Engineer: The target is a DUF1579 domain-containing protein from Streptomyces phaeofaciens: MSSPHDFDFLHGDVWHIANRRRTDFLDPDGTWEAFPATARCLPLFDGAANLDEIDMPHLGAKGLTLRLFDPALRTWSLHWSSSTTGTLFPPVVGRFEDGHGTFHGEDTHDGKDVRVRFVWSGISPAAAHWEQAFSVDGGQTWVTNWTMALSRPASGTRTG

The starting design is a 64-residue minibinder: MDENEPVSPEDEARFRALKEIAKAGGPDAEEAFAQVFALTDKYPRLRDDVIYMGYEYQRFKRRQ

Folding the sequences together gives this model.
């Protein structure tokens, strides 16, 4: 059952992130680029919200994600922005179940309506995995187009 | 119900159109939300949309 503590694993020391991102988000046979990033997540609302900034020098951009827990619905909404646009993208909404978070939303991409899916998995204090997929056919088929492998040193590593 | 039953092309197009009407929040939005949720009941393949459209419905109601 989802709770306001579902994202507590993100809080604290900086994450090192290995990105893999398709050059064409809609091409299931297309090429992948790989690049590093870093992020740090600030807890808000006693854990019922959080805000992170991801620094992606390869893309010349930073990303901002605000995550909000709705206690009535018991869902999270995830709102993100790019430093290059200064606007919020449509949110994805979902829940955690058994350490696995699945979130859906809607957007447009290259003039096409797409369904968006985020999946959080492999979650521990020192590692996590995130992926994004788009569907152009109402969720019947999906193209995974961006993954992040998050890692950081285990507990006891000095950070200053 | 068969979780793999495909959504008919007619109902798929209708679902997309209804979602746009619902999210616009105009005079037809309440009925459009009702029809969206009816389609998610009819087709298990659409139930991934229930959480997202529930969030949109809550936003719509909070603005009234």
């Amino acid at each position: 059952m989802s709770s306001p503590h579902d994202f507590d694993f993100l809080h604290g020391d900086v994450w090192h992130i290995a990105n893999r991102r398709r050059t064409d988000f809609l091409d299931p046979d297309g090429t992948w680029e790989a690049f590093p990033a870093t992020a740090r997540c600030l807890p808000l609302f006693d854990g019922a919200a959080n805000l992170d900034e991801i620094d992606m020098p390869h893309l010349g951009a930073k990303g901002l994600t605000l995550r909000l827990f709705d206690p009535a619905l018991r869902t999270w909404s995830l709102h993100w922005s790019s430093s290059t646009t200064g606007t919020l993208f449509p949110p994805v909404v979902g829940r955690f179940e058994d350490g696995h978070g699945t979130f859906h939303g809607e957007d447009t991409h290259d003039g096409k309506d797409v369904r968006v899916r985020f999946v959080w998995s492999g979650i521990s204090p020192a590692a996590a995995h995130w992926e994004q997929a788009f569907s152009v056919d109402g969720g019947q088929t999906w193209v995974t187009n961006w993954t992040m492998a998050l890692s950081r040193p285990a507990s006891g590593t000095r950070t200053g | 119900m068969d979780e793999n039953e495909p959504v008919s092309p007619e109902d798929e197009a209708r679902f997309r159109a209804l979602k746009e009407i619902a999210k616009a929040g105009g005079p037809d939005a309440e009925e459009a939300f009702a029809q969206v949720f009816a389609l998610t009941d009819k087709y298990p393949r659409l139930r991934d949309d229930v959480i997202y459209m529930g969030y949109e419905y809550q936003r719509f109601k909070r603005r009234q």

Where do they meet?

Analyst: The binder's third helix lies across target strands carrying V93 and H104, while its first helix approaches the target's charged E106 and R115. All structures and binding effects here come from computation, not measurement.

Engineer: Take binder mutation Y55F. The tyrosine rests against target S77, P91 and V93. What happens?

Analyst: The mutant comes out far behind in the prediction, with no reliable binding pose. Only the hydroxyl is removed, so that group may matter, though the contacts don't show how.

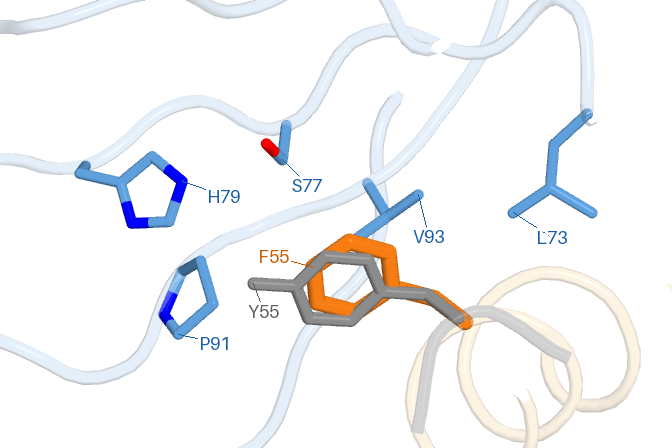
Y55F overlaid on the earlier pose near target S77, H79, P91 and V93, with the old side chain gray, the new one orange and target residues blue. Throughout, dashed lines are the polar contacts of just the one model drawn; the text counts only contacts that most of the models share.

Engineer: What about K19R+D49K+I51V? K19 forms a salt bridge with target E106, D49 forms one with target R115, and I51 touches target T75, V93 and R95.

Analyst: It underperforms badly in silico and cannot be placed confidently. Lysine at 49 could repel R115, but the three effects can't be separated.

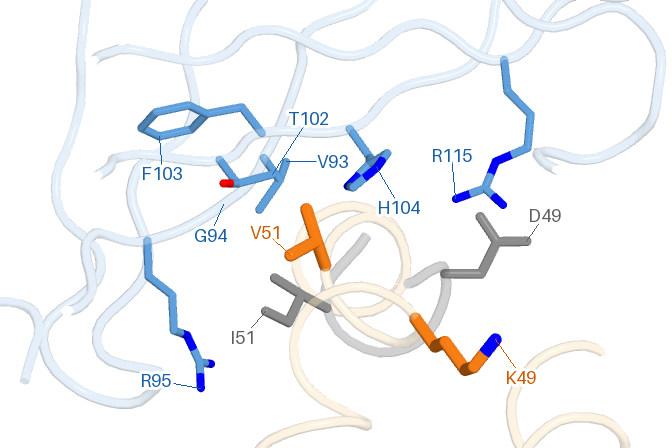
I51V and D49K with target V93, R95, H104 and R115.

Engineer: And D48E+I51P? D48 leans on target H104, and I51 has those same three neighbors.

Analyst: The pair is predicted to be beneficial and becomes the incumbent. E48 keeps touching H104, adds a backbone hydrogen bond with it and pairs with target R115. P51 sits on target V93 and G94, while binder E12 loses a hydrogen bond to target Q140. Glutamate's reach or proline's compact ring could each be helping.

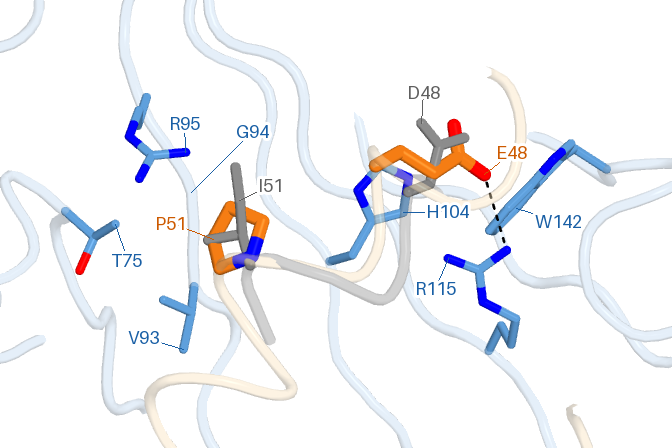
I51P and D48E with target V93, G94, H104 and R115.

Engineer: Binder G54 only grazes target L73. How does G54Q fare?

Analyst: It outperforms the incumbent in silico and is carried forward. Glutamine settles against L73, probably covering surface that glycine leaves bare. It also suits a helix better than glycine does.

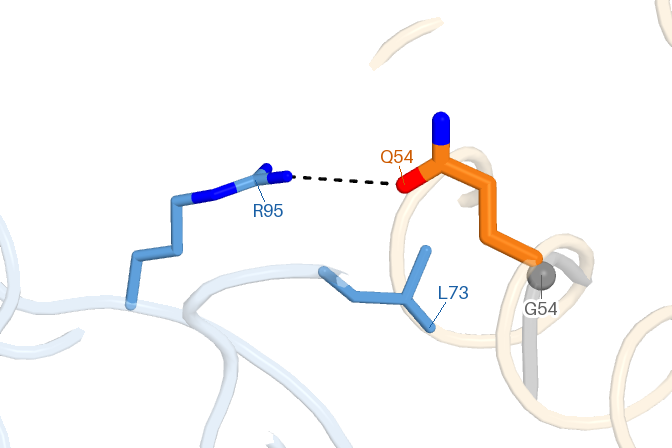
G54Q beside target L73 and R95.

Engineer: Consider D49Q+Q54R+Q58D. D49 pairs with target R115, and both glutamines contact target L73.

Analyst: This is predicted to be strongly deleterious, and the pose becomes uncertain. Two new charges beside a nonpolar leucine may be costly, although no mutation can be blamed individually.

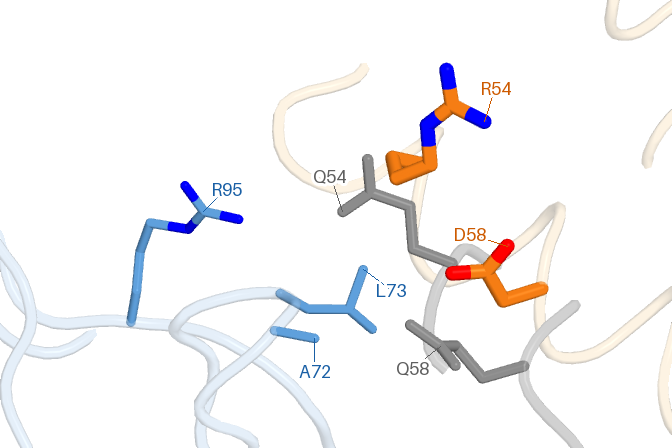
Q54R and Q58D with target A72, L73 and R95.

Engineer: What does K19H do? The lysine both lies against target E106 and pairs with its charge.

Analyst: The mutant comes out behind in the prediction. Histidine still touches E106 and hydrogen-bonds to it, but that salt bridge goes, as does the one from binder E48 to target R115. A shorter, mostly neutral side chain seems a weaker partner for this carboxylate.

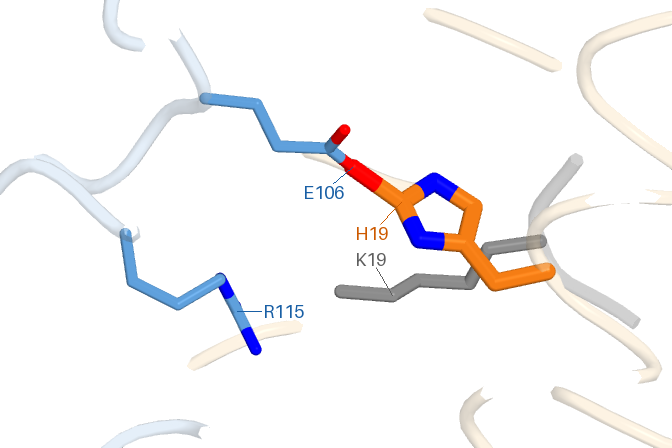
K19H with target E106 and R115.

Engineer: How about K23I+T40S+D49L? K23 bridges to target E106, T40 has no lasting target contact, and D49 pairs with target R115 while sitting near E106.

Analyst: Together they outperform the incumbent in silico and replace it. L49 lies against E106 and R115, I23 hardly reaches E106, and S40 stays off the target. Binder Q58 gains a hydrogen bond to target D70, while binder R45 loses one to target G139. Two salt bridges go, so relieving repulsion at E106 and covering the side chains' carbon stems may outweigh them. The credit belongs to the set.

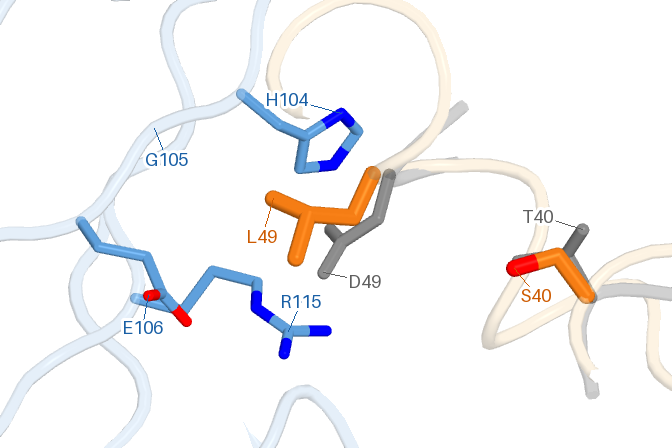
D49L and T40S with target H104, G105, E106 and R115.

Engineer: Take E12P+K19M. E12 just brushes target Q140, and K19 still pairs with target E106.

Analyst: The prediction puts it far behind, without a dependable pose. Methionine cannot form the salt bridge, and proline may disturb the first helix. Either could be responsible.

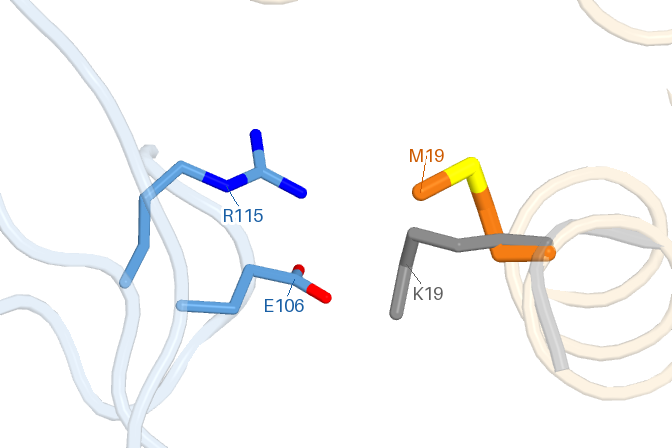
K19M overlaid on the earlier pose, with target E106 and R115.

Engineer: Binder R16 makes no persistent contact with the target. What about R16E?

Analyst: The reversal is predicted to be beneficial, giving a new incumbent. E16 forms a salt bridge with target R115, which plausibly outweighs its nearness to target E106. Binder E12 now rests on target Q140, and R45 regains its bond to the G139 backbone, though L49 leaves E106 and Q58 eases off target L73.

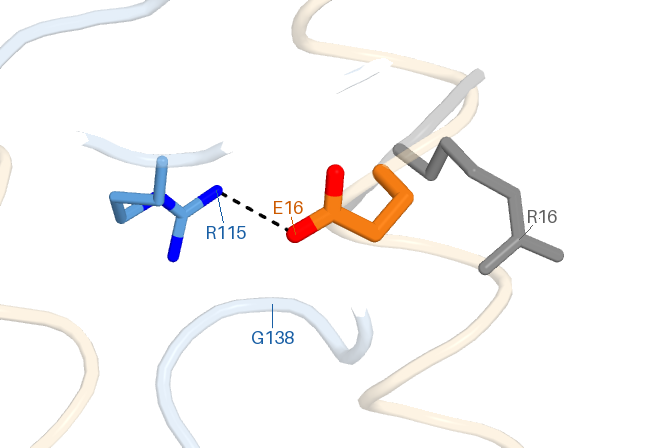
R16E with target R115 and G138.

Engineer: And P51D, where the proline sits on target V93 and G94?

Analyst: It underperforms by a wide margin in silico, and no convincing pose emerges. Pressing a carboxylate against valine and backbone would likely strip away its water with little compensation.

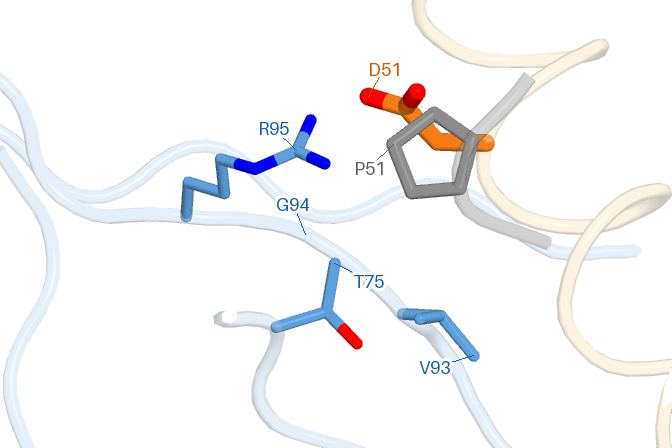
P51D overlaid on the earlier pose, with target T75, V93, G94 and R95.

Engineer: Binder Y52 spans target V93, G105 and E106. How does Y52V do?

Analyst: It is predicted to be deleterious. Valine keeps V93 and G105 but falls short of E106, and the binder's E12–Q140 and R45–G139 contacts with the target disappear. The ring's breadth probably helps seat the helix.

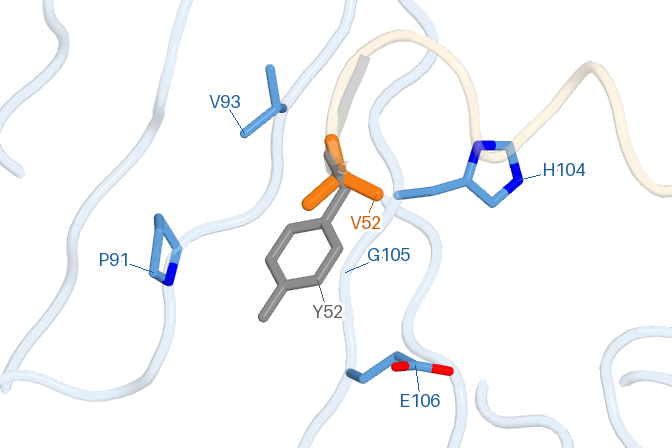
Y52V with target V93, G105 and E106.

Engineer: What does Y55F do in the current incumbent, where the tyrosine touches target S77, H79, P91 and V93?

Analyst: Again it comes out far behind in the prediction. This time phenylalanine is placed against all four residues, although binder E12 loses target Q140 and binder R45 loses a bond to target G138. Local packing doesn't explain the drop. The hydroxyl may suit polar S77 and H79, but no specific hydrogen bond is evident.

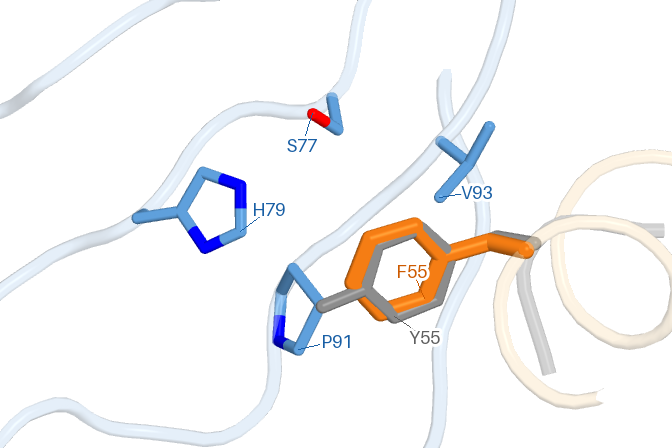
Y55F with target S77, H79, P91 and V93.

Engineer: Consider Y52Q+Q58L. Y52 covers target V93, G105 and E106, while Q58 only skims target L73.

Analyst: The mutant underperforms severely in silico, with its placement unresolved. Losing the aromatic ring is a plausible cause, in line with Y52V, but leucine's share is unknown.

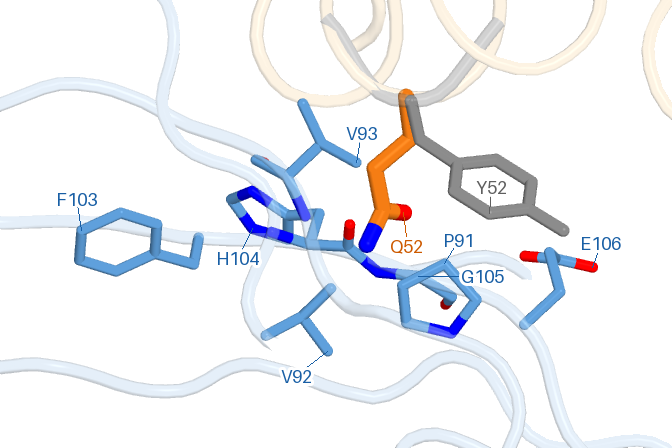
Y52Q overlaid on the earlier pose, with target V93, G105 and E106.

Engineer: What about E48D? The glutamate touches target H104 and shares a backbone hydrogen bond with it.

Analyst: It is predicted to be neutral, so E48 stays. Aspartate keeps both interactions, suggesting that the extra length matters little here. That hints that proline drove the earlier D48E+I51P gain, though the background has since changed.

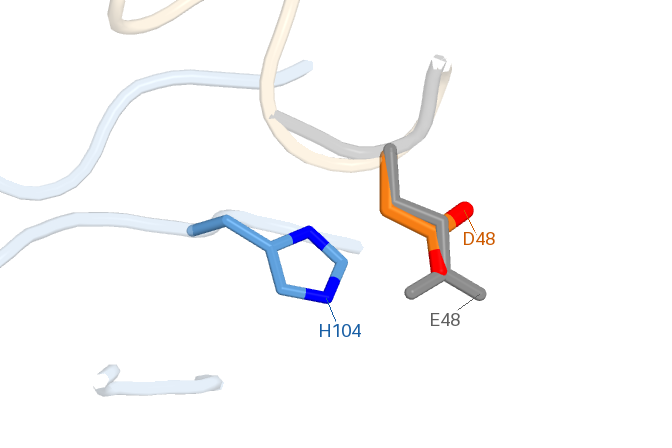
E48D beside target H104.

Engineer: And K19N+E48S+P51V? These binder residues engage target E106, H104, and the V93–G94 patch, respectively.

Analyst: The combination is predicted to be heavily deleterious and yields no trustworthy pose. Asparagine gives up the salt bridge, and serine and valine may fit their patches less well, but the effects are entangled.

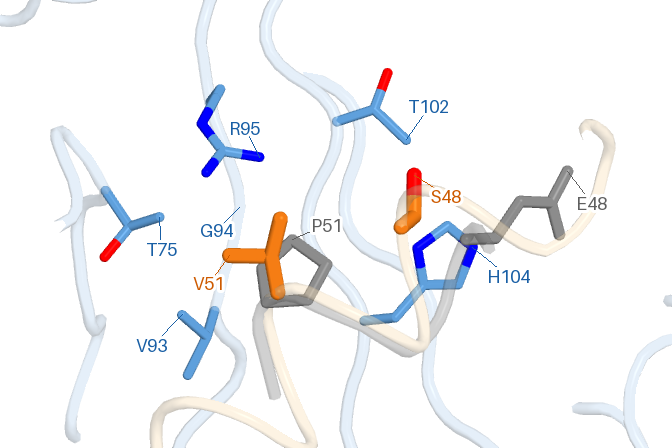
P51V and E48S overlaid on the earlier pose, with target V93, G94 and H104.

Engineer: How does Y55V fare, given the tyrosine's contacts with target S77, H79, P91 and V93?

Analyst: It lands far behind in the prediction, with no settled pose. Valine lacks both ring and hydroxyl. Since phenylalanine also falls short, this position appears to need the whole tyrosine.

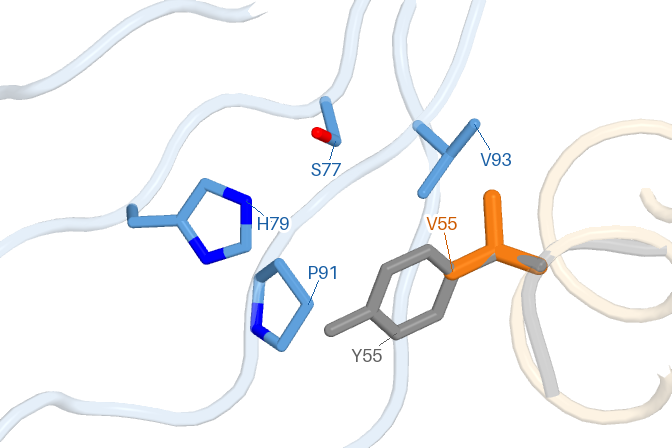
Y55V overlaid on the earlier pose, with target S77, H79, P91 and V93.

Engineer: Which design is best overall?

Analyst: The incumbent carrying R16E+K23I+T40S+D48E+D49L+I51P+G54Q, which far outperforms the start in silico and has a confidently predicted interface: MDENEPVSPEDEARFEALKEIAIAGGPDAEEAFAQVFALSDKYPRLRELVPYMQYEYQRFKRRQ

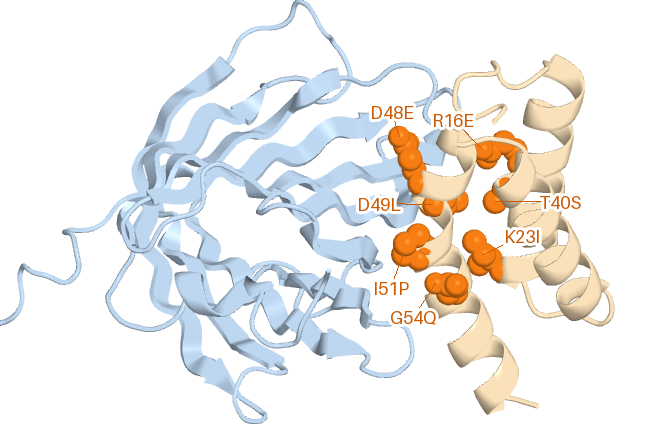
The whole final complex, with the target pale blue, the binder pale orange and side chains that differ from the start as orange spheres.

Engineer: So what does this target want from a binder?

Analyst: The predictions favor a third helix that covers target V93 with two tyrosines and a proline. Binder Y55 extends to target S77, H79 and P91, Y52 to G105 and E106, and P51 to G94. Around that core, they favor glutamine over glycine at binder 54, against target L73, and accept either acid at 48, against target H104. In the best model, binder L49 rests on target R115 and binder R45 holds the backbone of target G138 and G139, though neither contribution is isolated.

On the first helix, the predictions favor complementary charges: lysine at binder 19 for target E106, and glutamate at 16 for target R115. They argue against aspartate at 51, a small replacement for either tyrosine, removing the hydroxyl at 55, or giving up the lysine at 19.